# Tuning a minibinder against a Rubrobacteraceae ester cyclase

A methionine on a loop was the landmark of this site on the ester cyclase from a Rubrobacteraceae bacterium. The site also included a hydrophobic patch rich in leucine and isoleucine, and a largely polar helix. None of the binders described here was made or assayed, so every structure and outcome is a computed prediction.

Target sequence: MSVEENKAIVRREQGELWNHTGSLDAAAELFAPDRVEDAKLEAANVRRGFPDLESTIEDLIAERDKVVAHWRAQATHQGEYMGIPPTGNRVNFRGISIYRIEGGQIAESWGVSDLLGLMQQLGAIREPGQAQGA

Starting binder sequence: MDKEDRIRAAFKTLSPNELLILFLVMAQNSGNEELIEEFEENFKELVDADPDSEEYKETYEKIEKLYMEFLEEKQ

This is the structural model for those sequences.
Amino acid sequence: MSVEENKAIVRREQGELWNHTGSLDAAAELFAPDRVEDAKLEAANVRRGFPDLESTIEDLIAERDKVVAHWRAQATHQGEYMGIPPTGNRVNFRGISIYRIEGGQIAESWGVSDLLGLMQQLGAIREPGQAQGA
Amino acid sequence: MDKEDRIRAAFKTLSPNELLILFLVMAQNSGNEELIEEFEENFKELVDADPDSEEYKETYEKIEKLYMEFLEEKQ
Repeated sequence: MSVEENKAIVRREQGELWNHTGSLDAAAELFAPDRVEDAKLEAANVRRGFPDLESTIEDLIAERDKVVAHWRAQATHQGEYMGIPPTGNRVNFRGISIYRIEGGQIAESWGVSDLLGLMQQLGAIREPGQAQGA
Repeated sequence: MDKEDRIRAAFKTLSPNELLILFLVMAQNSGNEELIEEFEENFKELVDADPDSEEYKETYEKIEKLYMEFLEEKQ
């Protein structure tokens, strides 16, 4: 498959799996069979915590069978996430995901996000130099 | 899918750096010093272990269990 076809797969994953307007059922079309359940569970976990999440691709780079997405997410913390009960806080955070495409499907994915920044925005971690207590 | 299953699913994708962030959540929100020390000790073992080893896998599972214990305390 071409790098443009591989990019299109990742655009669909970002737009359909992660954005609140999409569907978890998209995982079955986008991921290799042995990855579908994990992808659905991860997306469901995020959707539970952040049911209004909007993801924007900032950069999308592809070469051979790899695609790299630099993304940004905006959401409201309206459900439980990582054991943290909903705070109502607006959050904005970034990440980078790397995908390996095989046979027109995501065969592997790896990523990091600004989890520290996210947890600080949720109030679960205090920022250095913040006022102590209330 | 219950809360424990959702958290176990999330742990499958966490890097050691992300596990450190969860440690900070525990350290700032738990009054259980023994739990915090146990998490820290296991985290040190994890970063020294070969990622393909049984030691890494066992240590990772211990870290997951410790975070679950923290969440049960905050119930």

In the starting model, binder helix 1 lay against target D38, L41 and N45, while helix 2 covered target L115, L116, M119 and I125. Both helices touched the loop methionine, M82, whose backbone formed a hydrogen bond with binder Y67 in helix 4. All mutations below were in the binder.

## 1. R6->K and L14->E

With R6->K and L14->E, the variant ranked lower than the starting design. Binder R6 had touched target N45 and R48 and formed a salt bridge with E80, while binder L14 had grazed target M82. The variant could not be placed reliably. A carboxylate near a methionine may have been unfavorable, but the mutations were not tried separately.

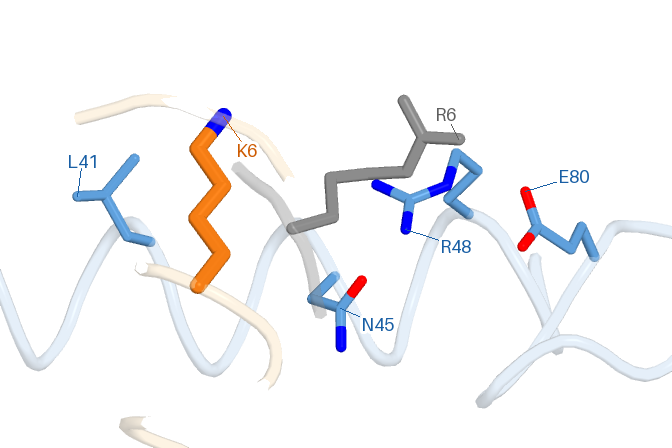
R6->K, with the old side chain in gray, the new one in orange, and target L41, N45, R48 and E80 in blue. In every panel, a dashed line is a polar contact in that particular model; a bond that most other predictions lack is treated as absent in the text.

## 2. K3->R and I7->V

The pair K3->R and I7->V scored about level with the start, which remained the running best. Binder K3 had rested on target E80, and binder I7 had brushed target E80 and G83. Neither replacement kept a consistent contact, suggesting that these interactions contributed little at this stage.

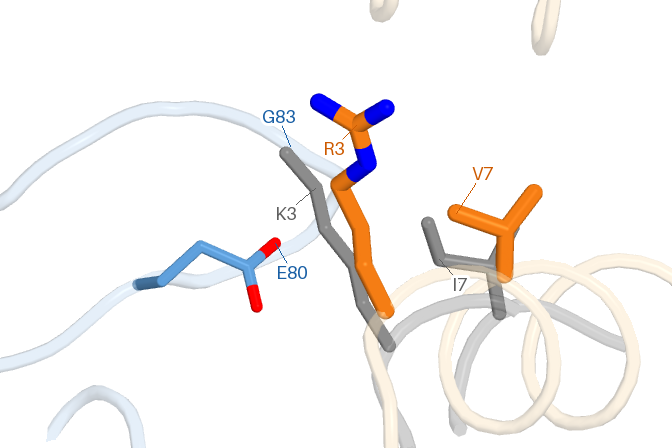
K3->R and I7->V, with target E80 and G83.

## 3. L14->F and I21->V

Together, L14->F and I21->V were predicted to boost binding, and both were carried forward. Where the leucine had hardly reached target M82, binder F14 packed against both M82 and L115. In helix 2, V21 kept the isoleucine's contacts with target L115, L116 and M119.

Elsewhere, binder I7 met target M82, binder T13 met target E42, and binder E18 gained a hydrogen bond to the backbone of target S113. The aromatic ring plausibly filled a hydrophobic gap, although the smaller valine may also have helped the binder settle.

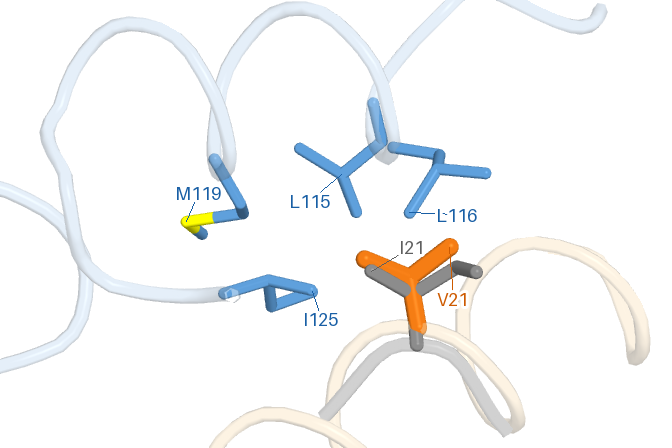
I21->V, with target L115, L116, M119 and I125.

## 4. K12->N and F14->H

The variant carrying K12->N and F14->H came out behind the running best. Binder N12 replaced the salt bridge to target D38 with a hydrogen bond. The smaller, more polar H14 lost target M82 and only skimmed L115. Binder I7 also left M82, and binder M1 replaced R6 in packing against target N45. Losing either the charge pair or the hydrophobic cover could explain the decline.

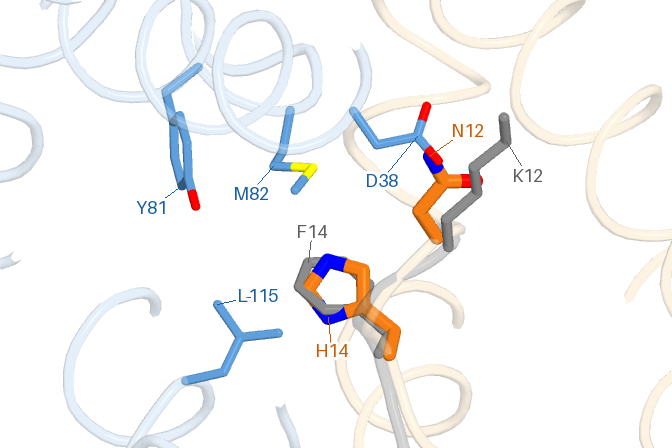
F14->H and K12->N, with target D38, Y81, M82 and L115.

## 5. E37->K and K74->R

Introducing E37->K and K74->R left the ranking essentially unchanged, and neither was kept. These positions, in binder helices 3 and 4, had no lasting contact with the target before or after, which probably explains why even a charge reversal was tolerated.

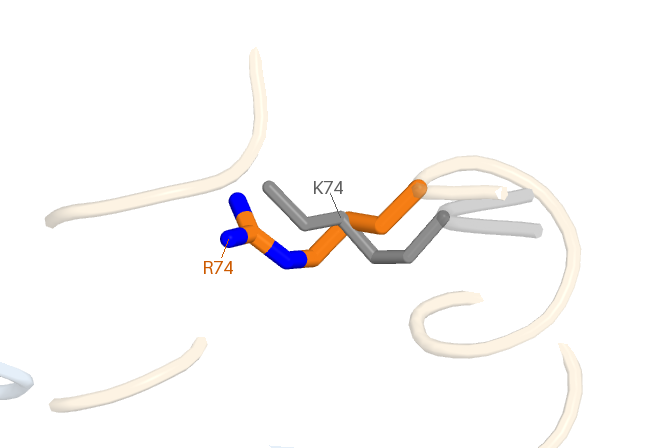
K74->R, with no target residue near enough to draw.

## 6. F11->M and V25->I

Combining F11->M with V25->I gave a variant that scored far below the running best. Binder F11 had packed against target M82, and binder V25 had nestled among target M119, A124 and I125. No dependable binding arrangement emerged. An extra methyl group may have crowded the hydrophobic patch, or the flexible methionine may have been a poor substitute for a flat ring.

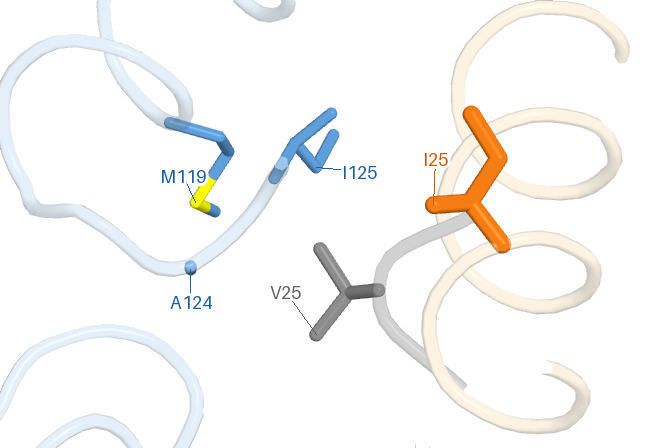
V25->I laid onto the earlier design's pose, with target M119, A124 and I125.

## 7. R6->N and E18->M

The mutations R6->N and E18->M were predicted to diminish binding. Binder N6 touched target A44 and N45 but lacked the salt bridge to E80. Binder M18 lay against target V112, S113 and L115, without the glutamate's hydrogen bonds to S113. The new packing apparently did not make up for the lost polar interactions.

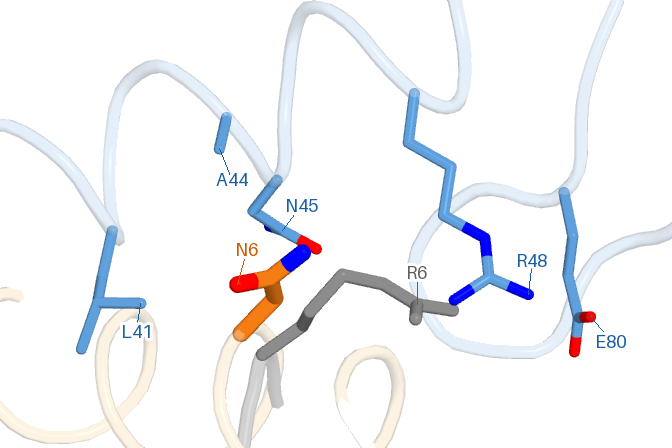
R6->N, with target L41, A44, N45, R48 and E80.

## 8. K3->F and A9->M

After K3->F and A9->M, the design ranked far lower than the running best. Binder K3 had touched target E80, and binder A9 had sat against target L41. The new contacts were too uncertain to read. Alanine lets helices approach closely, so a long methionine may have pushed them apart, while phenylalanine offered no charge to complement E80.

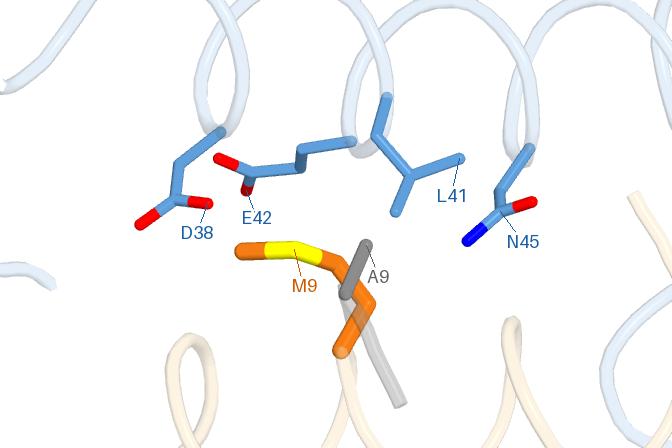
A9->M, with target D38, L41, E42 and N45.

## 9. R6->V and Y67->F

Pairing R6->V with Y67->F put the variant far behind in the prediction, and its placement on the target was unresolved. Phenylalanine lacks the hydroxyl that presumably linked binder Y67 to the backbone of target M82. Valine could not reproduce the salt bridge to target E80, and its branched side chain is a poor helix former. Either change could have been responsible.

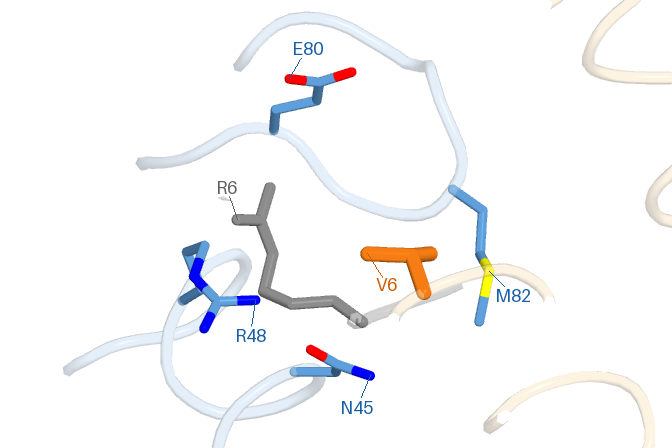
R6->V, with target N45, R48, E80 and M82.

## 10. M1->T and L24->I

A variant with M1->T and L24->I ranked about even with the running best and was not retained. Binder T1 gave up the methionine's contact with target L41, while binder I24 still touched target I125. The terminal contact seemed dispensable, and position 24 accepted a similarly sized aliphatic side chain.

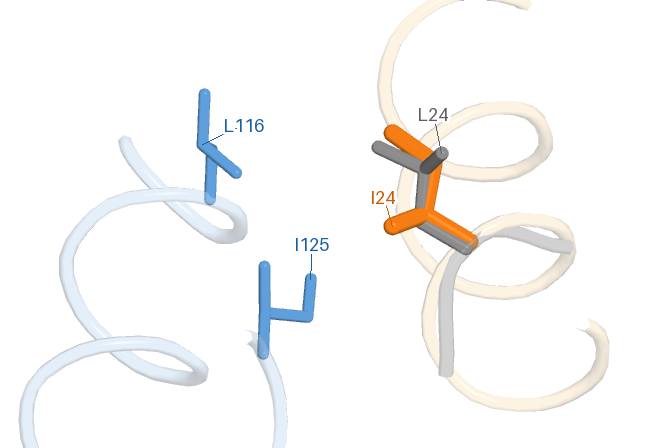
L24->I, with target L116 and I125.

## 11. R6->G and K62->R

With R6->G and K62->R, the design came out ahead and became the running best. Binder G6 only grazed target L41 and N45. It lost the salt bridge to target E80, but also removed a positive charge from beside target R48. New contacts joined binder D5, A9 and L22 to target L41, E42 and L115, respectively.

Relief of repulsion or crowding may have let helix 1 sit closer. Binder position 62 made no stable target contact in either form, so glycine was the likelier cause, though no variant isolated it.

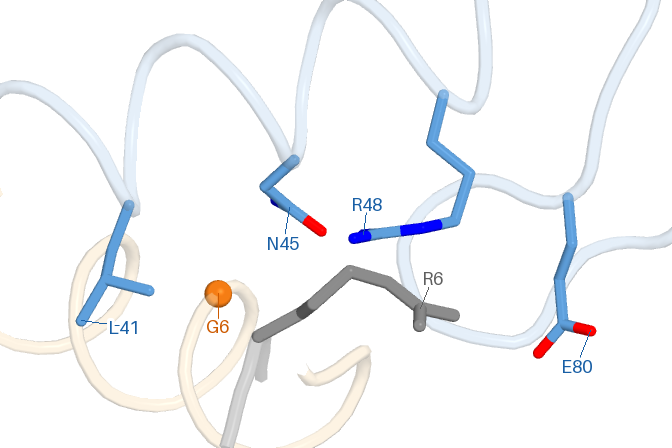
R6->G, with target L41, N45, R48 and E80.

## 12. K12->A and L24->Y

The combination of K12->A and L24->Y was predicted to diminish binding sharply. Binder K12 had paired with target D38, and binder L24 had leaned on target I125. The variant yielded no trustworthy complex. Alanine could not form the salt bridge, and tyrosine may have been too bulky where isoleucine had been tolerated.

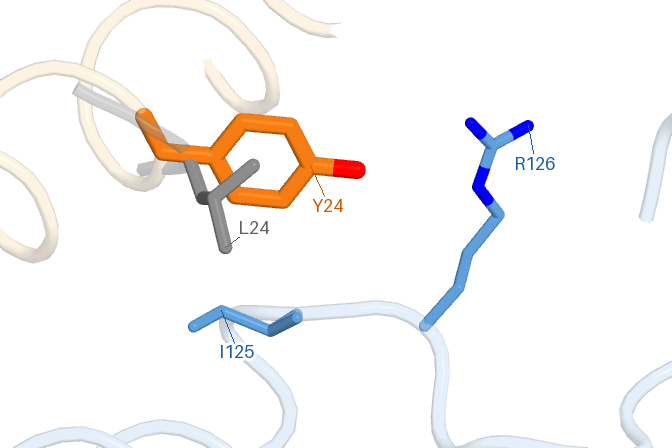
L24->Y, with target I125 and R126.

## 13. D5->E and F14->V

The D5->E and F14->V variant scored far below the running best. Binder E5 touched target L41, as the aspartate had, but binder V14 no longer held target M82 or L115. This pointed to the missing ring as the more probable cause, consistent with the sparse contacts of leucine and histidine there.

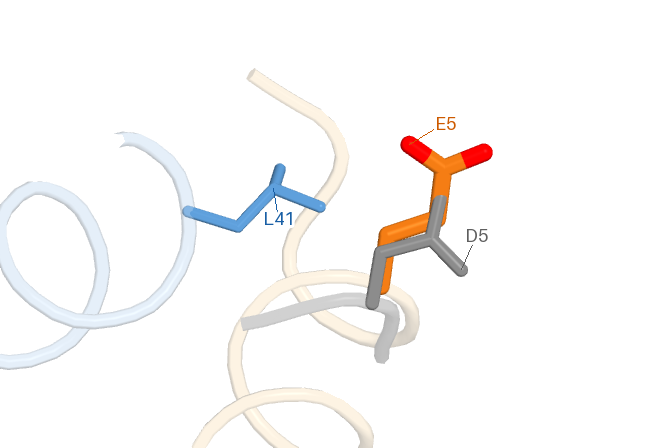
D5->E, with target L41.

## 14. F11->W and E18->F

Substituting F11->W and E18->F left the design far behind the running best. Binder F11 had covered target M82, while binder E18 had touched target L115 and hydrogen-bonded to S113. Without a reliable model of the new complex, crowding by one or both larger side chains was only a possible explanation.

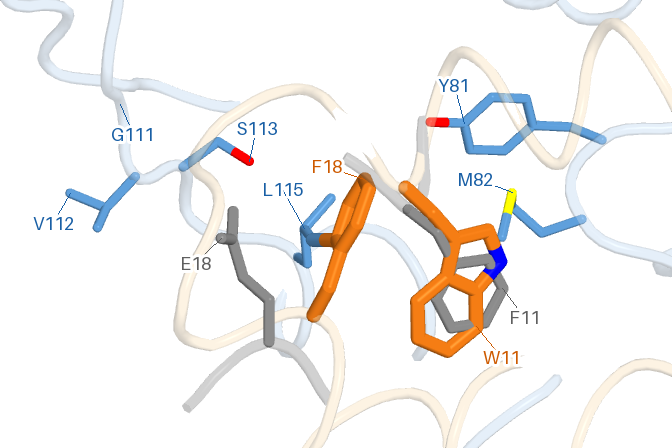
E18->F and F11->W, with target Y81, M82, G111, V112, S113 and L115.

## 15. K12->H and V21->L

Carrying K12->H and V21->L, the variant ranked much lower. Its position on the target was uncertain. Histidine, shorter than lysine and mostly neutral, was unlikely to preserve the salt bridge to target D38. Leucine branches farther from the backbone than valine or isoleucine and may have fitted poorly among target L115, L116 and M119.

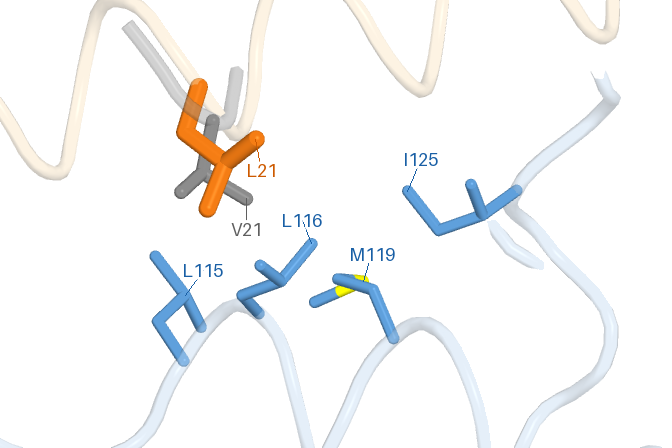
V21->L, with target L115, L116, M119 and I125.

## 16. M1->W and G6->N

Making M1->W and G6->N was predicted to diminish binding greatly. Binder W1 kept the methionine's contacts with target L41 and A44 but lost K40, and binder N6 packed against target N45. These modest shifts did not explain so large a drop, although restoring a side chain at position 6 may have hindered close approach.

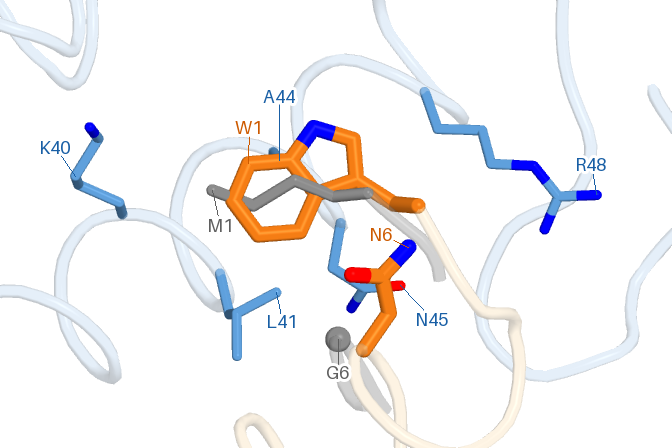
M1->W and G6->N, with target K40, L41, A44, N45 and R48.

## 17. E18->D and L71->V

The variant with E18->D and L71->V scored above the running best, and both mutations were kept. Binder D18 still touched target L115 but lost the hydrogen bonds to S113. Binder V71 stayed against target G83, and binder V25 gained a contact with target I84. The shorter side chains may have allowed a snugger fit, and the S113 hydrogen bonds were evidently not essential.

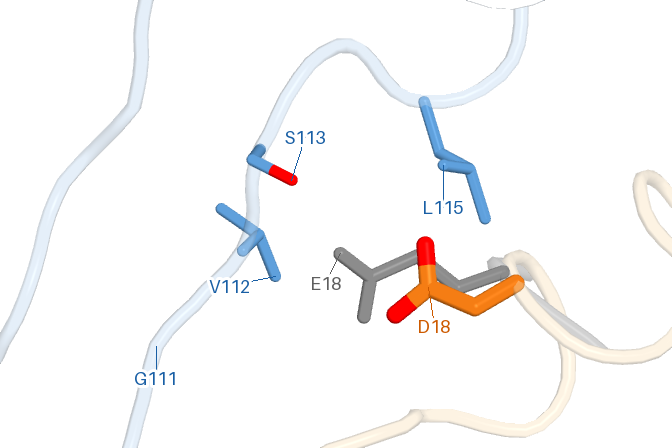
E18->D, with target G111, V112, S113 and L115.

## What the predictions favored

Variant 17 was the overall best and ranked far higher than the start, with a confidently predicted interface. It carried R6->G, L14->F, E18->D, I21->V, K62->R and L71->V.

Final binder sequence: MDKEDGIRAAFKTFSPNDLLVLFLVMAQNSGNEELIEEFEENFKELVDADPDSEEYKETYERIEKLYMEFVEEKQ

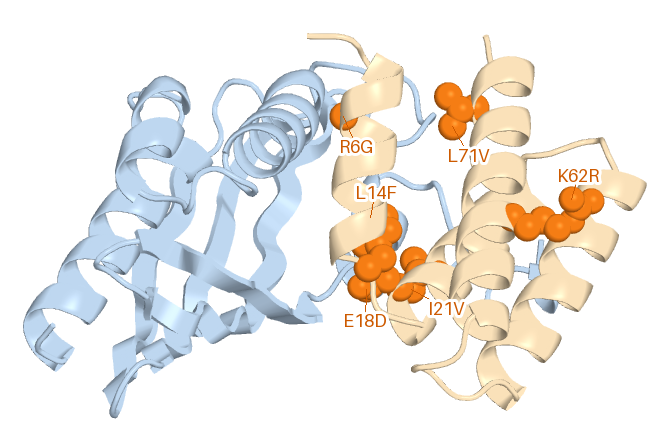
The final complex, with the target in pale blue, the binder in pale orange, and side chains that differ from the start as orange spheres.

The predictions favored a hydrophobic collar around target M82, formed by binder I7, F11, F14 and L22, with Y67 hydrogen-bonding to the methionine's backbone. Phenylalanine at position 14 also reached target L115. On the patch formed by target L115, L116, M119 and I125, they favored compact valines at binder positions 21 and 25 and an aliphatic residue at 24. Binder Q28 and N29, never varied, added hydrogen bonds to the backbones of target R126 and A124.

Along the target's polar helix, the preferred binder kept K12 opposite target D38 and small residues at positions 6 and 9. Short side chains also suited binder positions 18 and 71.

Because mutations came in pairs, these preferences remained inferences. The changes to avoid appeared to be losing the charge at binder position 12, the phenyl ring at 14 or the hydroxyl at 67, replacing F11, and adding bulk where the two surfaces already met closely.